# Mutating a nanobody against a *Microcella* protein

The target was a septum formation-related domain-containing protein from *Microcella*.

Target sequence: MPSDAPVRDDEGQIVEPNEQTDAFALEVGDCLDDATAEGAVTTVPTVPCAEPHDSEVYAAFTLNESAYPGERGLQGKAQVLCLPAFEEFVGEPYLDSRLDFAFYYPTEASWAAGDREVLCVAFDPEGPVSGSLRGVTD

Starting nanobody, numbered sequentially rather than by an antibody scheme: DVQLVESGGGLVQPGGSLRLSCAASESISNIESMAWYRQGPGEQRELVAVILFMDLALYADSVKGRFTISRDNAKNMVYLLMSNLRPEDTAVYYCNRKNGGPWGQGTQVTVSS

This is the structural model for those sequences.
């Protein structure tokens, strides 16, 4: 496989940094060092969640369309999916949270190769965090 | 770094309307959340409205049904249309990315008879 698979422990947690982790290999709970990345990507930097990181994958969705929706179509689908999942992840309404979310989606080329994945990531706009952002309002 | 300049504030009677504008120095990404905040006398800055991709808008309970956020990415503008204004809406209004910074000067809205 040309993609970089992350090194994981027995519980599935990434255990060492990887600057070019295949976006397809990411799982919910993975932590990213992706301060400058958004949108259509094929790789992202990952780090163990105990280390400072920029964002955390909180949801992943597989789209069912056969025809490429276009970048605007993907952005719209991603927002519709990621916003409700964000509120579940942080445990409060979007407006009440100090956190924000972003998403990654297929490129046209990766779509043609079968990529249908939308990844939802949560981040603290004030800067990197350590540990999980899940339910931080609890 | 995007510079944001707020304008359109002023003195208005209760029940009146104002339209605030926010001019961005650079293009605003279609996927960035943009927001209006306000800070009243002696209060903490509070989020008033957010506009997301595909112009989905979310509002604080205190302004629902009275305020409308919108944007025109071609003009690098974000707007806040305020209707049925009340004295408690008196504040300096700021535009920013949600939970972003740095903050601009803001635009003063004063609702008084």

All the structures and binding effects described here were computed, not measured.

## K98→N

In the first mutant, asparagine replaced the nanobody's K98, a CDR3 lysine that rested against target Y94 and hydrogen-bonded to the backbone of target Y94, S97 and L99. The mutant was predicted to bind more weakly than the starting design, which remained the baseline. No reliable binding arrangement emerged, but asparagine was plausibly too short to reach those backbone atoms.

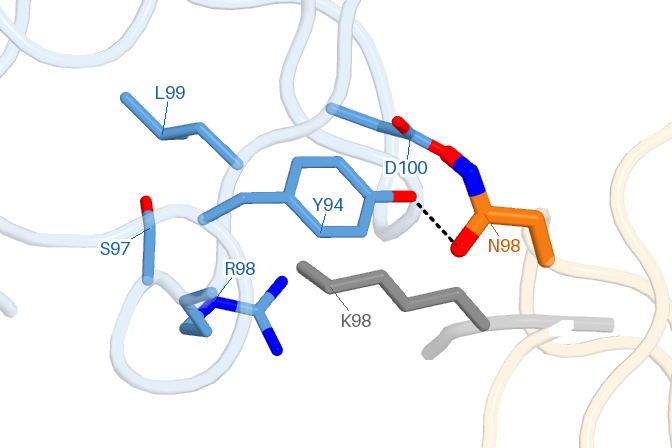
K98→N, with the old side chain in gray, the new one in orange, and target Y94, S97, R98, L99 and D100 in blue. In every panel, a dashed line is a polar contact in that particular model; the text counts only contacts that most of the models share.

## F53→W

F53 in CDR2 lay against target Q75 and made a backbone hydrogen bond with target Q79. Changing it to tryptophan left the modelled interface about as good as before, and the baseline kept F53. W53 preserved the Q79 bond and touched target F103 in place of Q75, apparently an even trade.

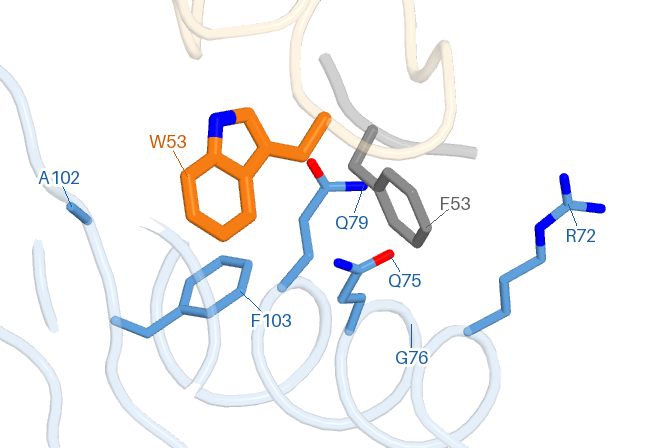
F53→W among target R72, Q75, G76, Q79, A102 and F103.

## L56→I and L58→V

Two CDR2 leucines changed together: L56, which grazed target Q79 and L83, became isoleucine, and L58, which sat against target Y94 and L95, became valine. The pair was predicted to destabilize the complex and was dropped.

Nanobody I56 and F53 now pressed on Q79, and V58 still reached Y94 and L95, but K98 lost its hydrogen bond to the Y94 backbone. The shorter valine may have shifted the fit, though neither mutation was tested alone.

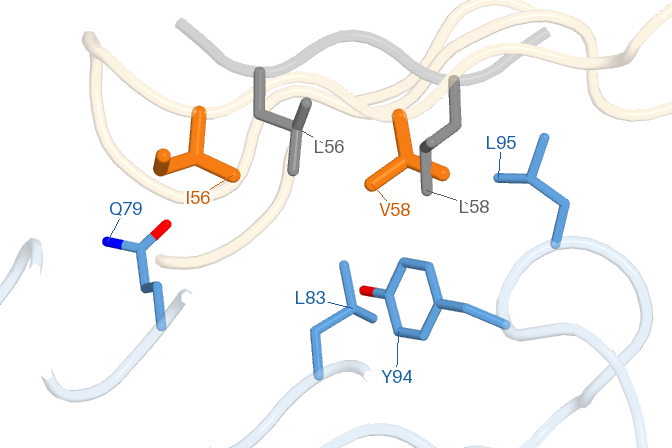
L56→I and L58→V with target Q79, L83, Y94 and L95.

## L58→S

Next, serine took the place of L58, the leucine covering target Y94 and L95. The modelled interface deteriorated sharply, and the baseline stood. The mutant could not be placed on the target with confidence. A small polar side chain would probably make a poor partner for an aromatic ring and a leucine.

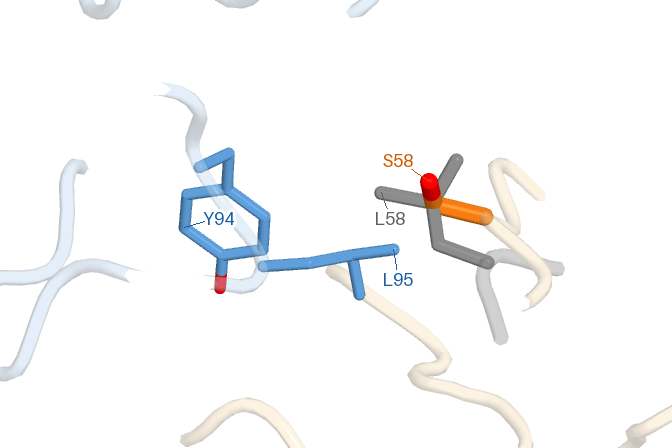
L58→S beside target Y94 and L95.

## S29→D

S29 in CDR1 had no consistent contact with the target. With aspartate there, predicted binding was essentially unchanged, and the mutation was not retained. D29 only brushed target R72, while nanobody S33 lost its hydrogen bond to target D100. Aspartate and arginine carry opposite charges, but such a glancing encounter presumably offered little.

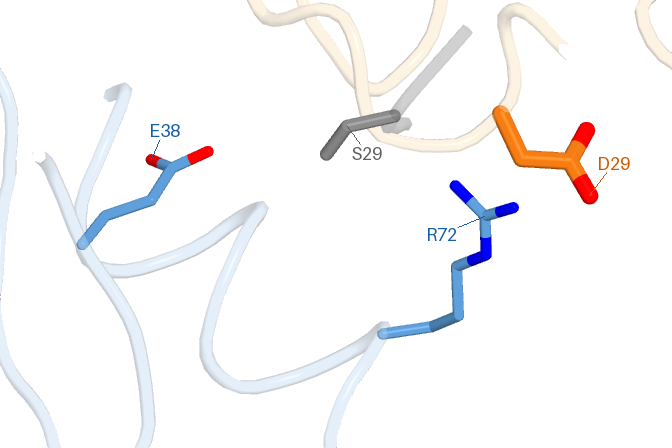
S29→D with target E38 and R72.

## L58→N

This mutant swapped L58, the neighbor of target Y94 and L95, for asparagine. It was predicted to bind far more weakly, so leucine stayed. As with serine, there was no dependable bound structure to inspect. Asparagine is close to leucine in size, which suggested that polarity was the problem at this greasy patch.

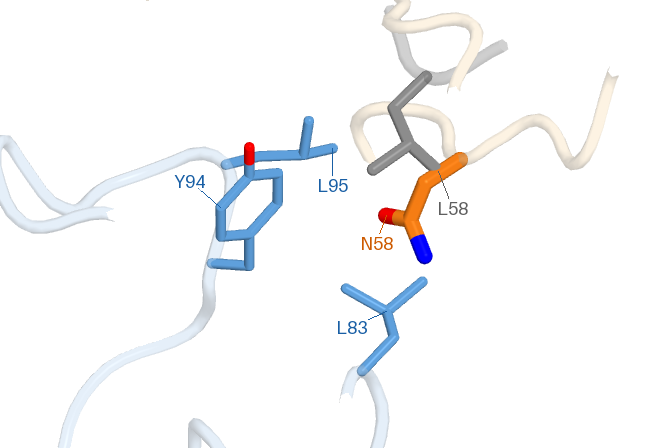
L58→N near target L83, Y94 and L95.

## E32→Y and M54→V

E32 in CDR1, which had no lasting target contact, became tyrosine. Alongside it, M54 in CDR2, which skimmed target R72, G76 and Q79, became valine. The modelled interface improved, and both mutations entered the baseline.

Y32 settled against target A102 and F103 and hydrogen-bonded to the F103 backbone. Tyrosine can suit an exposed strand by offering both a broad ring and a hydroxyl group. V54 nestled against the target helix at R72, Q75, G76 and Q79, with a backbone hydrogen bond to Q79, and nanobody D55 gained a salt bridge to R72. This mutant alone could not show which mutation mattered more.

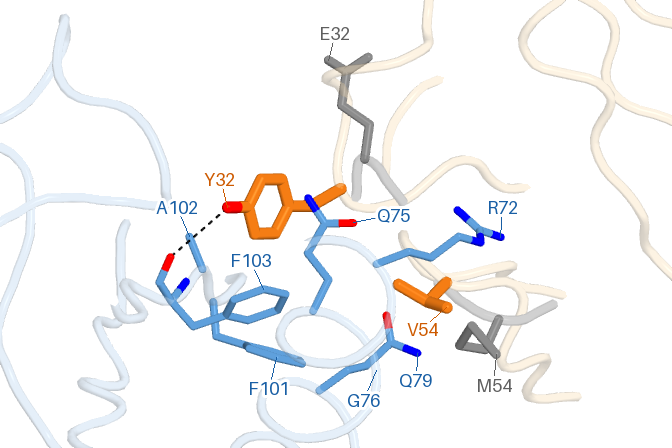
E32→Y and M54→V with target R72, Q75, G76, Q79, F101, A102 and F103.

## K98→L

Leucine replaced nanobody K98, which bonded to the target backbone at Y94, S97 and L99. The mutation was predicted to destabilize the complex severely and was discarded.

L98 still touched Y94, but its side chain could form no hydrogen bonds. Elsewhere in the nanobody, Y32 lost its bond to target F103 and V50 came away from Y94, although S33 gained a bond to Y94. Removing the lysine's amino group seemed to unsettle the wider interface.

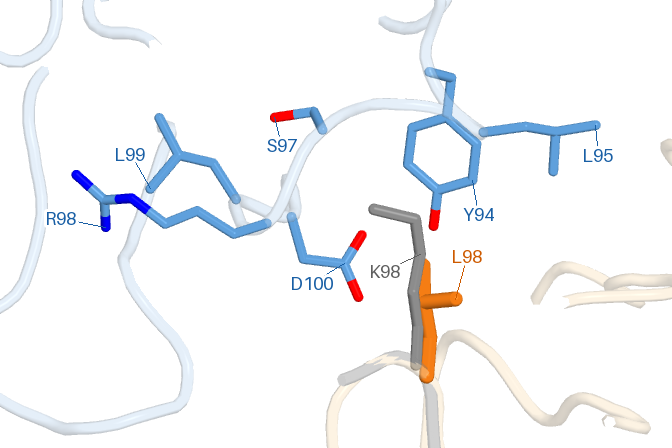
K98→L facing target Y94, L95, S97, R98, L99 and D100.

## L58→G

Mutating L58 to glycine removed the side chain that lay across target Y94 and L95. Predicted binding weakened, and the baseline held. G58 kept only a faint contact with L95, consistent with a loss of hydrophobic packing. The penalty was milder than for serine or asparagine, perhaps because a gap cost less than a polar group, though the baseline had also changed.

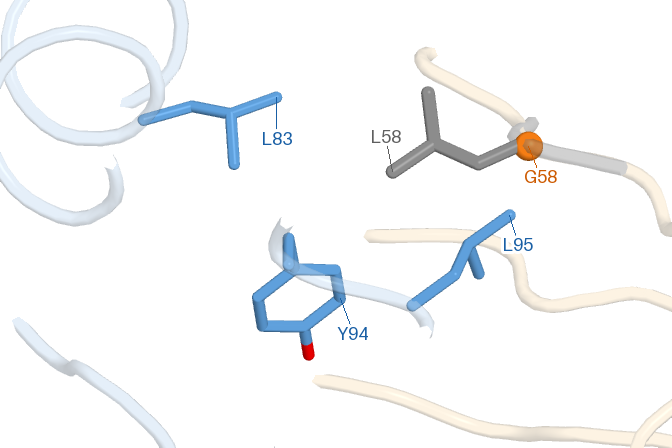
L58→G with target L83, Y94 and L95.

## K98→I

Isoleucine was tried in place of K98, the nanobody's link to the backbone of target Y94, S97 and L99. A steep deterioration of the modelled interface followed, and lysine was kept. I98 maintained contact with Y94 but made none of the hydrogen bonds. With no other contacts changing, the missing charged amino group was the likeliest cause.

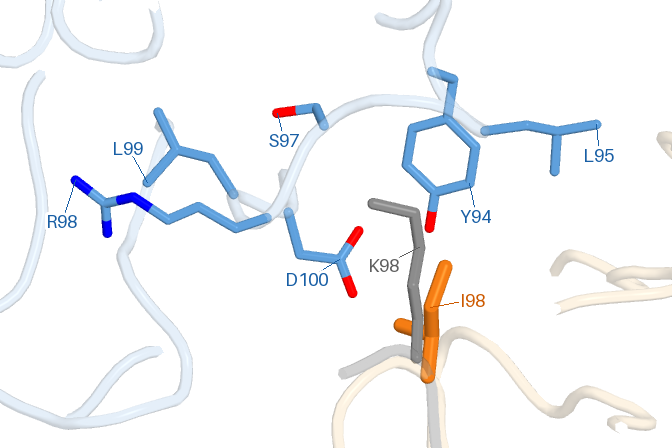
K98→I alongside target Y94, L95, S97, R98, L99 and D100.

## I31→F

I31, a CDR1 residue without a regular partner on the target, became phenylalanine. This mutant was predicted to bind more tightly and became the baseline. F31 found no regular partner either, and the salt bridge between nanobody D55 and target R72 disappeared, so the contacts did not explain the gain. An effect on the shape of CDR1 was one possibility.

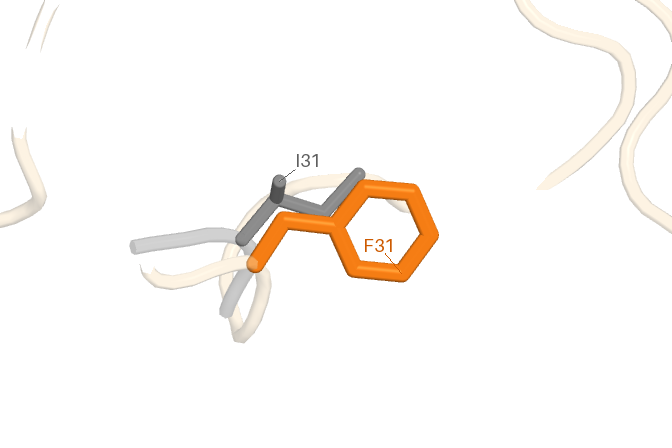
I31→F, with no target residue near enough to be drawn.

## K98→I with F31 present

On the updated baseline, K98 was again changed to isoleucine. Here the lysine touched target D100 as well as Y94, and still bonded to the backbone of Y94, S97 and L99. The mutation was predicted to destabilize the complex greatly and was rejected. I98 preserved the packing against Y94 and D100, which pointed to the lost hydrogen bonds and charge as the cause.

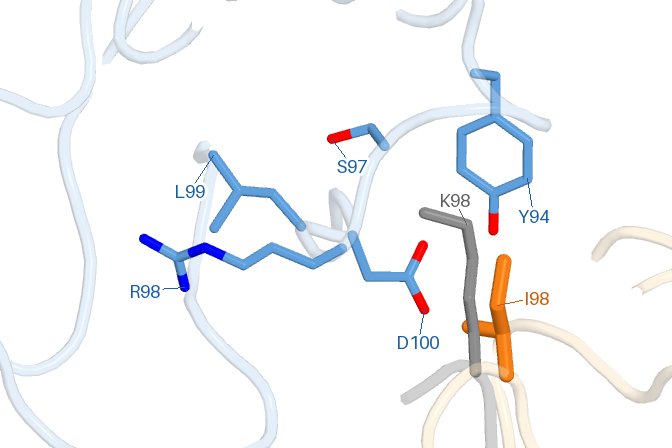
K98→I with target Y94, S97, R98, L99 and D100.

## Y59→K

Y59 in CDR2, which made only light contact with target L95, was changed to lysine. The modelled interface deteriorated, so tyrosine remained. K59 touched L95 just as lightly, while nanobody L58 gained contact with target L83 and F53 lost the contact it now had with target F103. These shifts gave no clear explanation, though the tyrosine may have helped support CDR2.

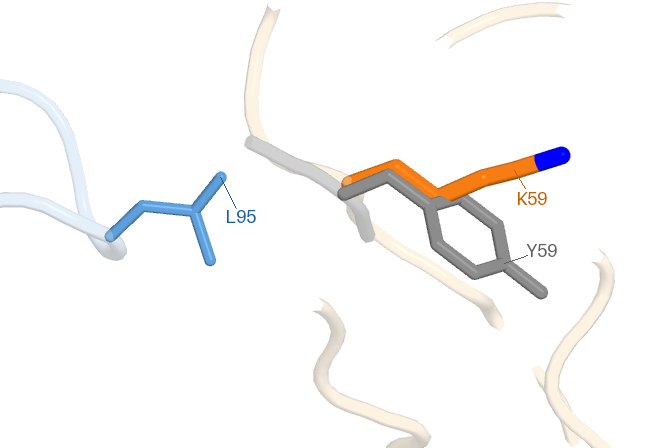
Y59→K next to target L95.

## K98→L with F31 present

Leucine was also revisited at position 98, where lysine met target Y94 and D100 and bonded to the nearby backbone. Predicted binding was much weaker, leaving the baseline as it was. L98 retained only the packing against Y94. The nanobody also lost the hydrogen bonds from Y32 to target F103 and from S33 to D100, plus the contact between V50 and Y94. A purely hydrophobic side chain again seemed unable to anchor this region.

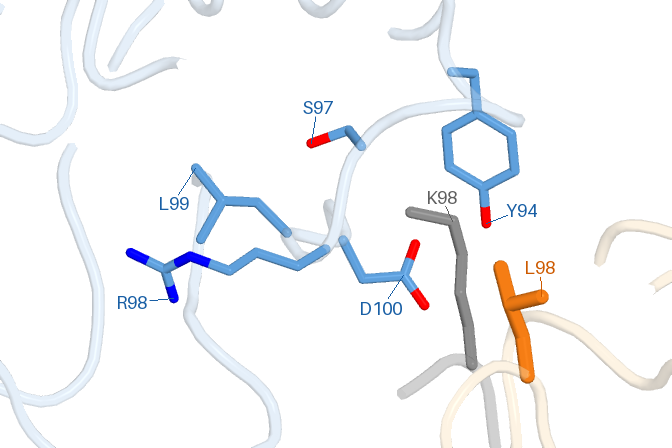
K98→L beside target Y94, S97, R98, L99 and D100.

## V54→M

This mutant restored the original methionine in place of V54, which leaned on target Q75, G76 and Q79 and made a backbone hydrogen bond with Q79. The predicted stability of the complex hardly moved, and V54 stayed in the baseline.

M54 kept all those contacts and also reached target R72. The helix appeared to accept either side chain, suggesting that E32→Y had supplied most of the earlier joint gain.

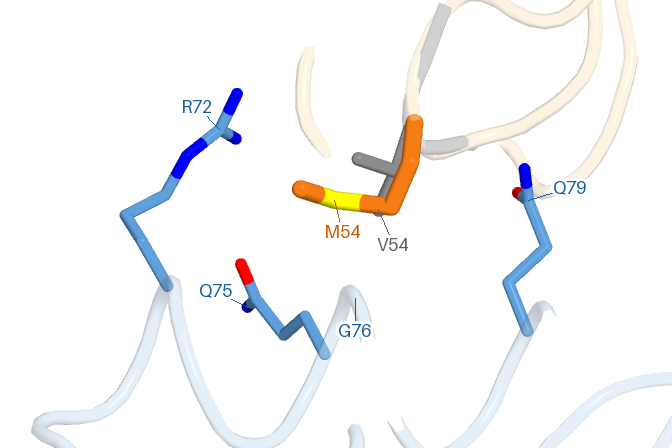
V54→M against target R72, Q75, G76 and Q79.

## L52→A

L52 in CDR2, in contact with both target Q79 and Y94, was trimmed to alanine. The modelled interface deteriorated badly, and the mutation was set aside.

A52 scarcely reached either residue, and nanobody Y32 lost its packing against target A102 and F103 along with its hydrogen bond. New contacts from F31 to A102 and from S33 to Y94 did not compensate. Leucine's bulk probably bridged the target's helices and kept CDR1 seated as well.

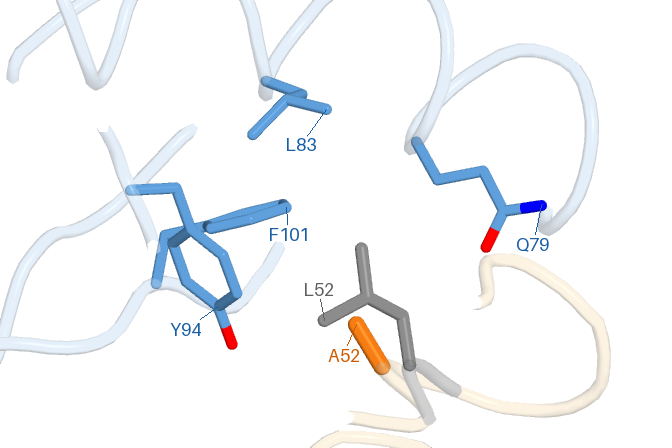
L52→A amid target Q79, L83, Y94 and F101.

## S33→N

S33 in CDR1, which hydrogen-bonded to target D100, became asparagine. The mutant was predicted to bind more weakly and was not carried forward. N33 bonded to target Y94 and D100 and packed against D100, yet neighboring Y32 lost its bond to the target's F103 backbone. The larger side chain may have won its extra contacts by displacing a more valuable one.

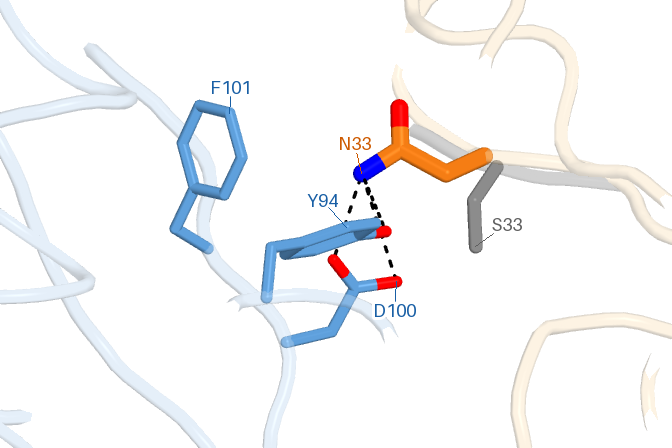
S33→N with target Y94, D100 and F101.

## F53→L

Leucine replaced F53, which in this baseline touched target Q75 and F103 and made a backbone hydrogen bond with Q79. The mutation was predicted to stabilize the complex and was adopted.

L53 kept those contacts and added a backbone hydrogen bond with target R72. Nanobody V54 regained its contact with R72, and D55 its salt bridge. A side chain smaller than phenylalanine or tryptophan may have let CDR2 sit more snugly against the helix.

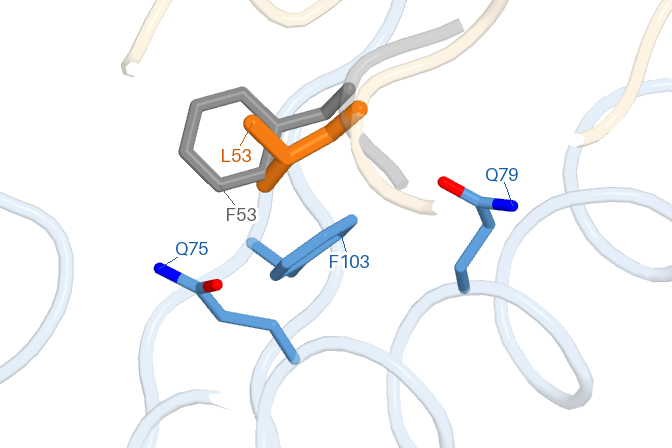
F53→L among target Q75, Q79 and F103.

## The final design

The best design combined I31→F, E32→Y, F53→L and M54→V. It was predicted to bind far more tightly than the starting nanobody, and its interface was modelled with confidence.

Final sequence: DVQLVESGGGLVQPGGSLRLSCAASESISNFYSMAWYRQGPGEQRELVAVILLVDLALYADSVKGRFTISRDNAKNMVYLLMSNLRPEDTAVYYCNRKNGGPWGQGTQVTVSS

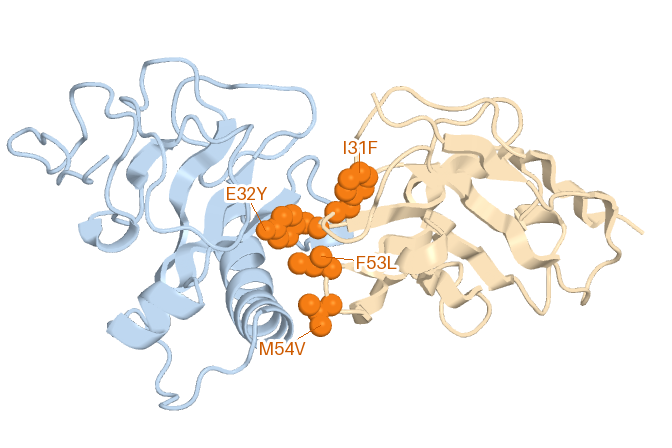
The final complex, with the target in pale blue, the nanobody in pale orange and the side chains that differ from the start as orange spheres.

## What this target wants from a binder

The predictions favored lysine at nanobody position 98, where it could reach the backbone of target Y94, S97 and L99. Asparagine, and especially leucine or isoleucine, fared worse. Next door, nanobody N99 engaged target R98, but was never varied.

Target Y94 and L95 were covered by the nanobody's hydrophobic L47, V50, L52 and L58. The models preferred leucine at both positions tested, 52 and 58. Along the target helix from R72 to Q79, they favored leucine at 53 and accepted valine or methionine at 54, with D55 pairing with R72. At the target strand from D100 to F103, they pointed to tyrosine at 32 beside a small serine at 33. Nanobody F31 and Y59 were also preferred, for reasons their contacts left unclear.

The changes to avoid, according to the predictions, were removing the amino group at 98, shrinking 52 or 58, making 58 polar, and crowding 33.